Q: The target is thioredoxin: MAIVKATDQSFSAETSEGVVLADFWAPWCGPCKMIAPVLEELDQEMGDKLKIVKIDVDENQETAGKYGVMSIPTLLVLKDGEVVETSVGFKPKEALQELVNKHL

The starting binder is a nanobody, numbered sequentially along its chain: QVQLVESGGGLVQAGGSLRLSCAASGFTFSEARMGWYRQAPGKQRELVAAIDSDGITYYADFVKGRFTISRGNAKNTVYLQMNSLSVEDTAVYYCATYIRDSYYYMYERYWGQGTQVTVSS

The two are predicted to dock like this:
Amino acid sequence: MAIVKATDQSFSAETSEGVVLADFWAPWCGPCKMIAPVLEELDQEMGDKLKIVKIDVDENQETAGKYGVMSIPTLLVLKDGEVVETSVGFKPKEALQELVNKHL
Amino acid sequence: QVQLVESGGGLVQAGGSLRLSCAASGFTFSEARMGWYRQAPGKQRELVAAIDSDGITYYADFVKGRFTISRGNAKNTVYLQMNSLSVEDTAVYYCATYIRDSYYYMYERYWGQGTQVTVSS
């Protein structure tokens, strides 16, 4: 499954079902760029069980505000549209996988 | 305590110019990414321009060369020179910063209170 780009208009729909890892990022953010390969690995390894969504906070201020995202990178784990985990700052793959696995 | 105080807004006729200033305190200004955002009534807040600590700039497509962001590190101030203003530029303009946190490998955003820009036709 490909990693999905979300916007203020699509985020709710893209995150409404199943277990979703949502990455709040910006192109100028070095630590956010360090997470990109981690997300590709998770998508490869868990693609049928986990949907990964990315949203640029500079282009999508409404969604960032709605979820109280004041730091980047911030990753949310959502289950059926409800936030069940919040991870702030860079984390290695194993830490993110552990957070996601709690809710599979 | 991070503080961002905008000034320089006001009423201006179409085709006119304004220069916004944002005085910053409570952090190491010379190392911070600074930006200007705007929010028109009924619209989402949107990025207008940003400037990195190295002086590298970014402008939204709608700026079309009309605005210039700059920073005065000696005065802890970021500026937005706005030329050729039109009624579509009417909005509250917000100064913002992203402060790097090396321990958590992240950036944290802070906002000013905003300054109103009103462009009359």

A: All structures and binding effects here come from computation rather than measurement.

Q: Is the binder's Arg33Met with Tyr98Lys positive, negative or null for affinity?

A: Negative, the prediction says. The binder's Arg33, in CDR1, and Tyr98, in CDR3, both rest against target Trp28, and Tyr98 also meets target Ile72. The variant has no reliable pose, so neither substitution can be singled out.

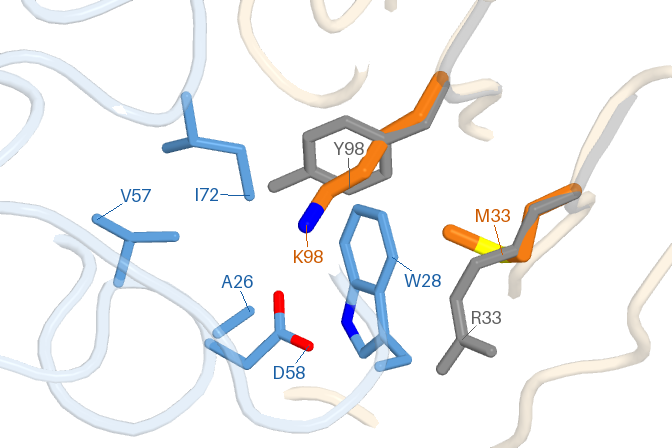
Arg33Met and Tyr98Lys are overlaid on the incumbent's pose near target Trp28 and Ile72, with old side chains gray, new ones orange and target residues blue. The close-ups each come from a single predicted structure, whose polar contacts are dashed; the text counts only contacts that most of the models share.

Q: Tyr98Ile with Arg109Asn: keep or toss?

A: Toss; predicted binding worsens. Binder Arg109 forms a salt bridge with target Asp58 and hydrogen bonds with target Gln61 and Met70. The new pose is uncertain, but neutral asparagine cannot replace that charge pairing.

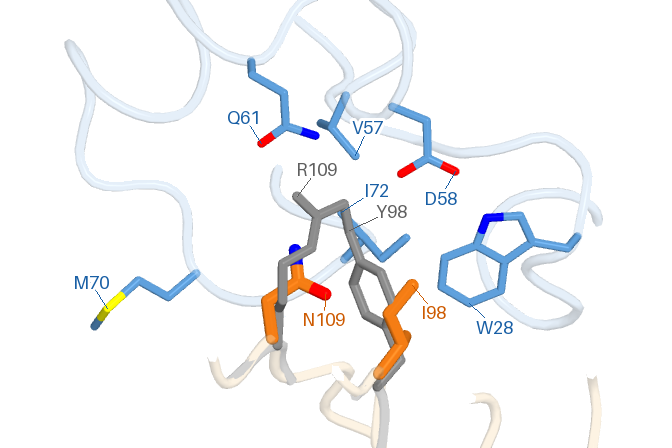
Tyr98Ile and Arg109Asn are overlaid near target Trp28, Asp58 and Gln61.

Q: Would Tyr98Arg alone bind better or worse than the incumbent?

A: Worse, as modelled, with no dependable placement. Target Trp28 and Ile72 probably suit an aromatic ring better than a flexible, charged chain.

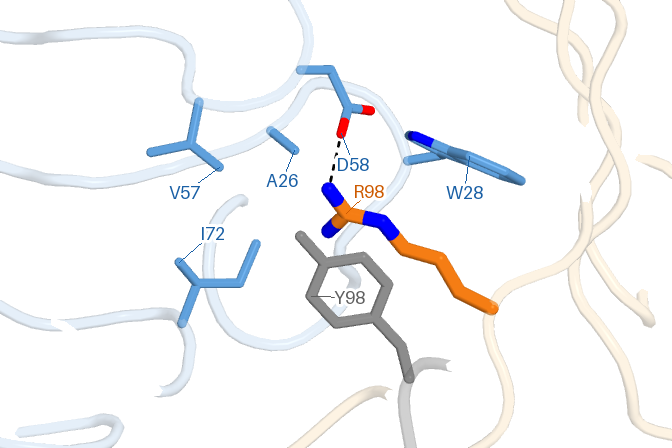
Tyr98Arg appears beside target Trp28 and Ile72.

Q: With Tyr98Asp and Arg109Leu, does the binder hold on any differently?

A: Yes, it is predicted to lose hold. The new contacts are unknown, but both the ring against target Trp28 and the charge facing target Asp58 are gone.

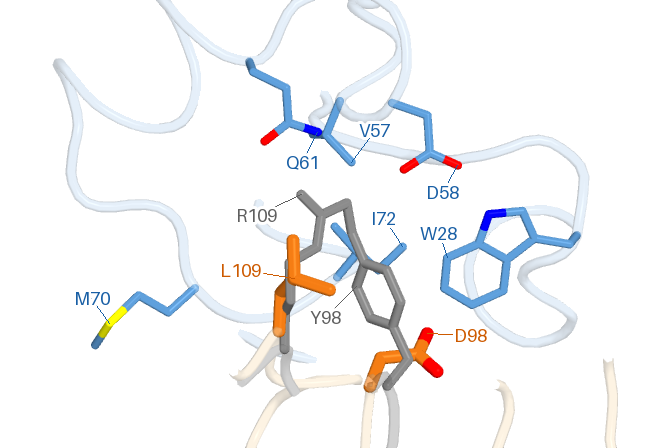
Tyr98Asp and Arg109Leu are overlaid near target Trp28 and Asp58.

Q: Does Arg33Tyr with Tyr98Trp bind more tightly?

A: No; computed binding is weaker. Two bulkier rings might crowd target Trp28, though without a trustworthy pose that is conjecture.

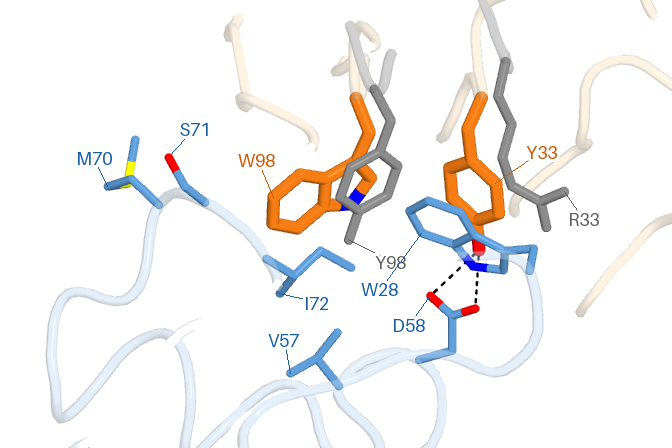
Arg33Tyr and Tyr98Trp appear with target Trp28, Val57 and Ile72.

Q: Is the design with Tyr107Leu and Arg109Thr a weaker or stronger partner?

A: Weaker, by prediction, and its placement is unclear. Binder Tyr107 lies against target Trp28, Cys29 and Pro31, with a backbone hydrogen bond to target Ile72. Losing its ring, the salt bridge from binder Arg109, or both could be responsible.

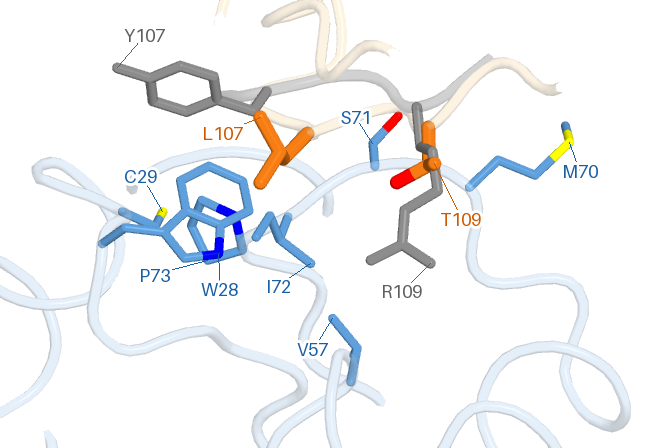
Tyr107Leu and Arg109Thr are overlaid near target Trp28, Cys29 and Met70.

Q: How do Arg33Ile and Tyr104Thr together rate for affinity?

A: Negative in the model, with no settled pose. Binder Tyr104 only grazes target Gly89 and Phe90, while binder Arg33 leans on target Trp28, but their effects are not separated.

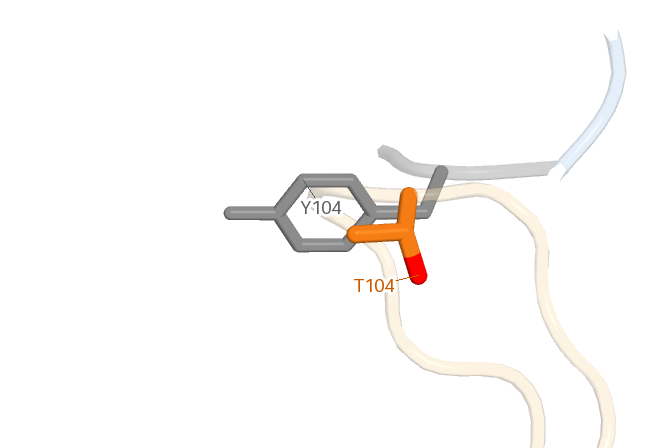
Tyr104Thr is shown with no target residue close enough to draw.

Q: Tyr104Arg with Tyr105Trp: keep or toss?

A: Keep; predicted binding improves greatly, making this the incumbent. Like the tyrosine, binder Trp105 sits against target Pro31, Met34 and Phe90, with a backbone hydrogen bond to the last. Binder position 104 stays peripheral, and binder Arg109 loses its hydrogen bond to target Gln61. The larger ring may cover the hydrophobic patch better, but the contacts do not show which substitution brings the gain.

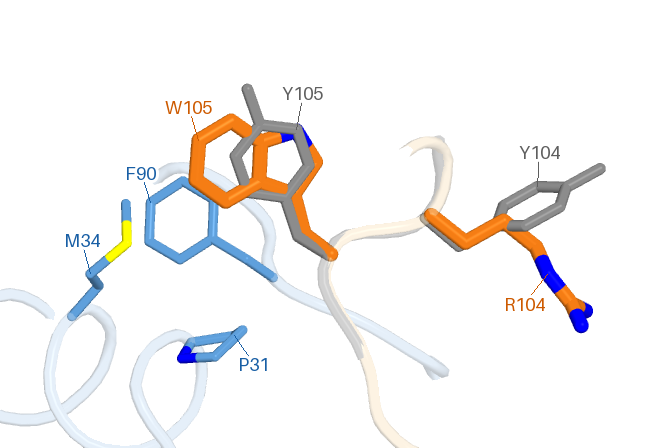
Tyr104Arg and Tyr105Trp appear with target Pro31, Met34 and Phe90.

Q: Would Arg104Ser with Glu108Leu bind better or worse than this incumbent?

A: Far worse, as computed, with no reliable pose. Binder Arg104 only brushes target Gly89 and Phe90, as binder Glu108 does target Met70 and Ser71, so the contacts do not explain the drop.

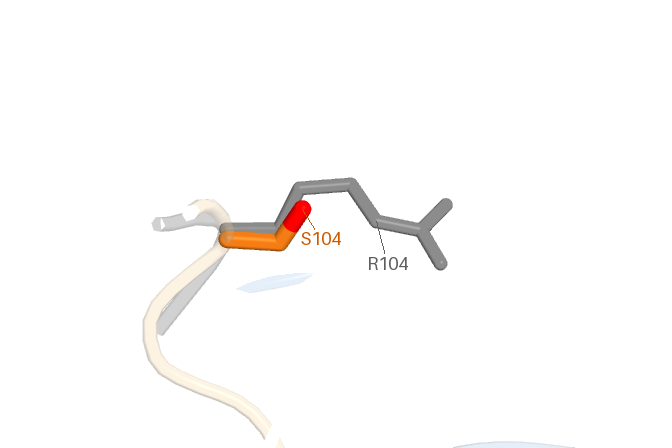
Arg104Ser is shown with no target residue within drawing distance.

Q: Does swapping in Glu108Arg change the binder's hold?

A: Not really; the prediction is about the same, and the incumbent stays. Either side chain only skims target Met70 and Ser71, which may be why reversing the charge matters little.

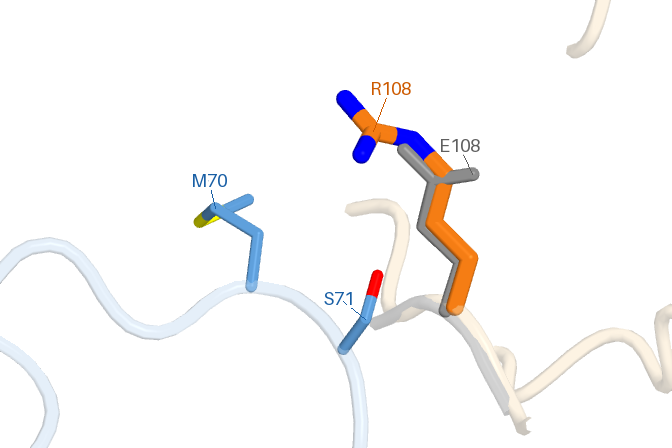
Glu108Arg appears beside target Met70 and Ser71.

Q: Does Tyr98Trp alone bind more tightly?

A: Yes, it is modelled as tighter and is carried forward. Binder Trp98 retains contact with target Trp28 and Ile72 and adds target Val57 and Ser71, suggesting that the broader ring fills this surface better. Its earlier poor showing may reflect the accompanying Arg33Tyr or the different background.

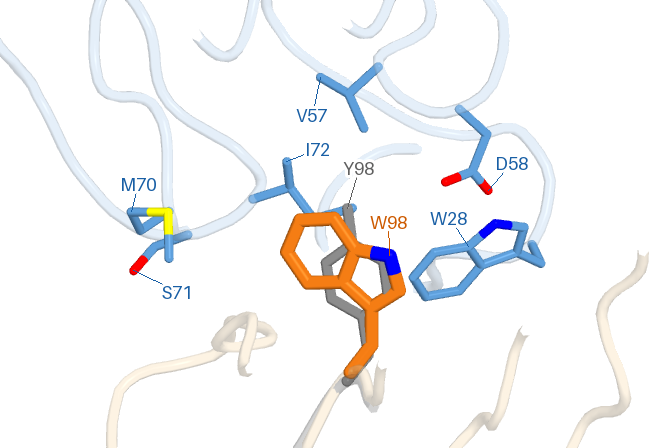
Tyr98Trp appears among target Trp28, Val57, Ser71 and Ile72.

Q: Does Trp98Tyr with Tyr107Val make a weaker or stronger partner?

A: Much weaker, the model suggests. No clear pose emerges, but this undoes the last gain and strips binder position 107 of the ring facing target Trp28 and Cys29.

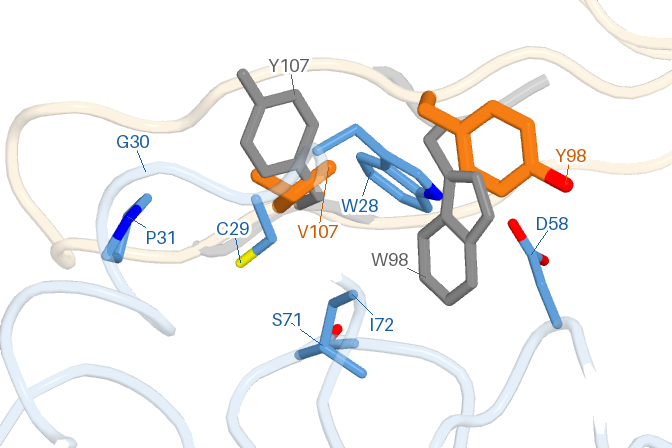
Trp98Tyr and Tyr107Val appear with target Trp28, Cys29 and Ile72.

Q: Is Arg109Ser positive, negative or null for affinity?

A: Strongly negative, by prediction, leaving the pose in doubt. Binder Arg109 pairs with target Asp58, lies along target Met70 and bonds to its backbone. Serine could still offer the backbone bond, so arginine's charge and reach probably matter.

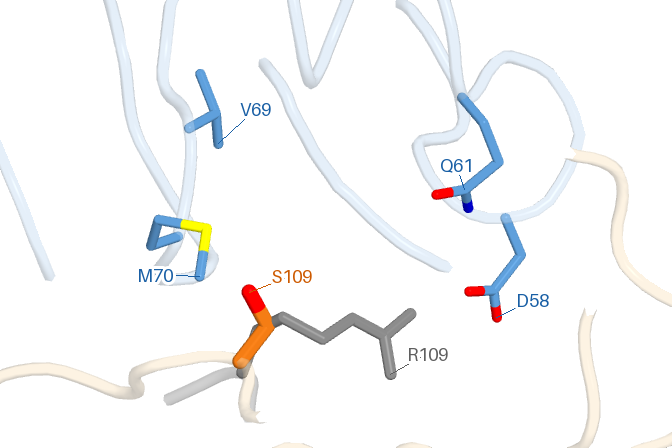
Arg109Ser is overlaid near target Asp58 and Met70.

Q: Trp105Tyr with Met106Tyr: keep or toss?

A: Toss; computed binding worsens sharply. Binder Tyr105 keeps the backbone bond to target Phe90 but no longer nestles against target Pro31, Met34 and Phe90. Binder position 106 moves from target Ser71 to Val88 and Gly89, and binder Tyr107 picks up target Pro31. Uncovering the hydrophobic patch is a plausible cause, though either substitution could drive it.

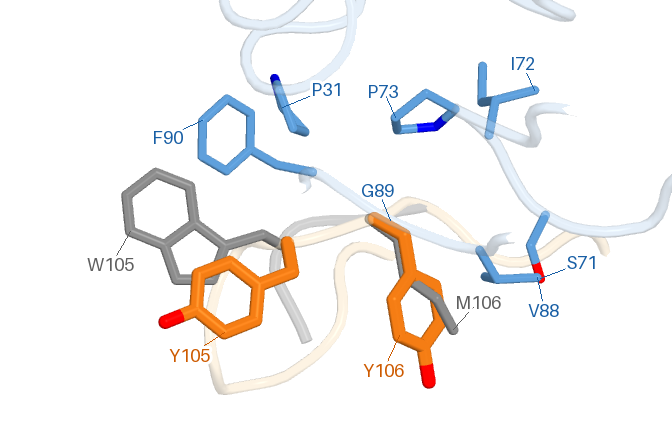
Trp105Tyr and Met106Tyr appear with target Pro31, Val88, Gly89 and Phe90.

Q: Would Trp98Gln with Tyr107Phe bind better or worse than the incumbent?

A: Far worse, by prediction, with no dependable placement. Glutamine probably cannot match tryptophan's coverage of target Trp28, Val57, Ser71 and Ile72, and removing the hydroxyl of binder Tyr107 may add to the cost.

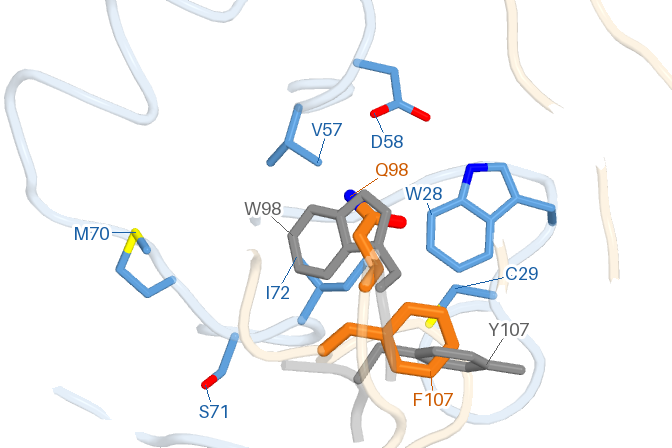
Trp98Gln and Tyr107Phe are overlaid near target Trp28, Cys29 and Ile72.

Q: With Arg33Lys and Met106Leu, does the binder hold on any differently?

A: Yes, its modelled hold is far weaker. Binder Lys33 trades contact with target Trp28 for a salt bridge to target Asp58, while binder Leu106 keeps target Ser71 and adds Gly89. Arginine's flat guanidinium may suit the tryptophan better, or branched leucine may fit less well than flexible methionine.

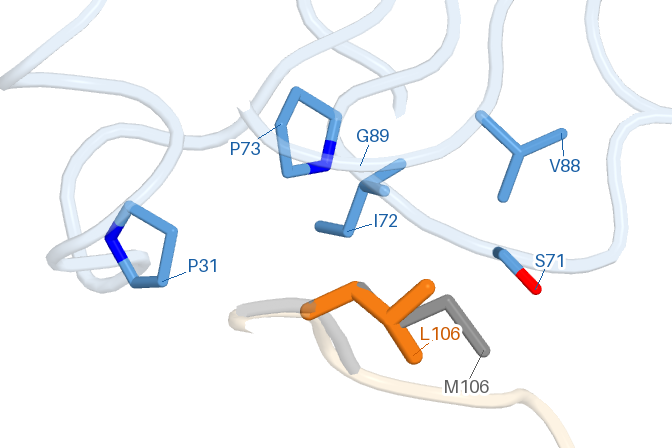
Met106Leu appears beside target Ser71 and Gly89.

Q: Does Arg33Ala with Arg104Leu bind more tightly?

A: No; expected binding is far weaker, and the pose is unresolved. Alanine is probably too short to reach target Trp28, though the substitution at binder position 104 may also contribute.

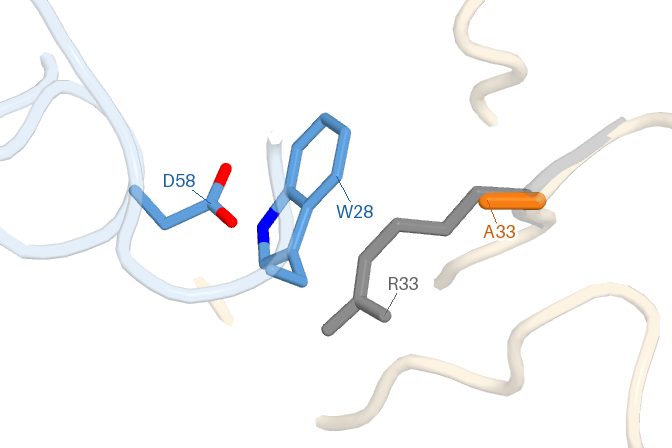
Arg33Ala is overlaid near target Trp28 and Asp58.

Q: Is Tyr107Phe alone a weaker or stronger partner?

A: Weaker, by prediction. Binder Phe107 keeps target Trp28, Cys29 and the backbone bond to Ile72. Binder Trp98 even gains a hydrogen bond to target Asp58, and binder Trp111 meets target Gln61. The hydroxyl seems to matter, but the contacts do not say why.

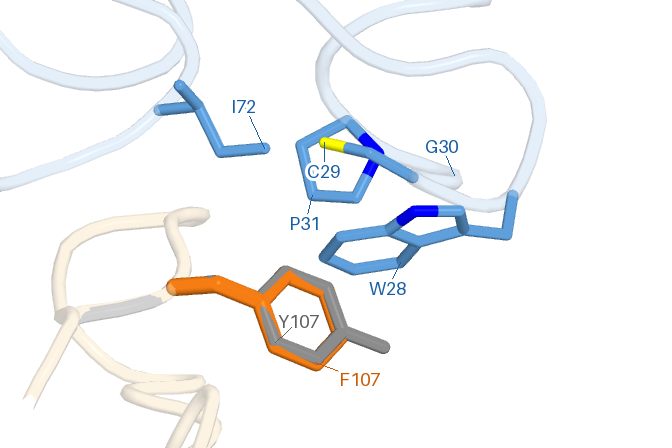
Tyr107Phe appears with target Trp28, Cys29 and Ile72.

Q: Arg100Phe with Glu108Arg: keep or toss?

A: Keep both; predicted binding improves. Binder Arg100 has no consistent contact, whereas Phe100 rests on target Pro31. Binder Tyr107 also reaches that proline, and binder Arg104 gains a backbone hydrogen bond to target Phe90. Binder Arg108 stays peripheral and makes little difference alone in an earlier background, so the new ring is the likelier contributor.

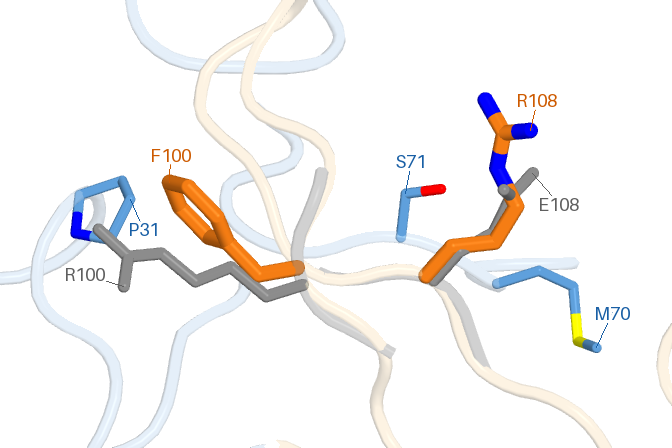
Arg100Phe and Glu108Arg appear with target Pro31, Met70 and Ser71.

Q: Which design is best overall?

A: The one carrying Tyr98Trp, Arg100Phe, Tyr104Arg, Tyr105Trp and Glu108Arg, which has a confidently modelled interface and is predicted to bind far better than the start.

Its sequence is: QVQLVESGGGLVQAGGSLRLSCAASGFTFSEARMGWYRQAPGKQRELVAAIDSDGITYYADFVKGRFTISRGNAKNTVYLQMNSLSVEDTAVYYCATWIFDSYRWMYRRYWGQGTQVTVSS

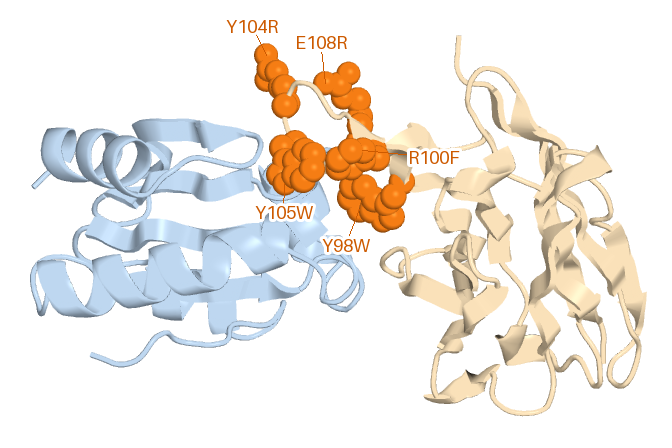
The final complex shows the target in pale blue and the binder in pale orange, with side chains that differ from the start as orange spheres.

Q: What does this target want from a binder?

A: The predictions favor an aromatic CDR3: tryptophan at binder position 98 against target Trp28 and Ile72, tyrosine at 107 against target Trp28, Cys29 and Pro31, and, judging from paired substitutions, tryptophan at 105 over target Pro31, Met34 and Phe90 and phenylalanine at 100 on target Pro31. They also favor arginine at binder position 109 for target Asp58, and probably retaining binder Arg33 and Met106. Binder position 108 tolerates either charge.

They disfavor small or charged replacements at binder position 98, losing the long positive side chain at 109, and even so conservative a substitution as Tyr107Phe.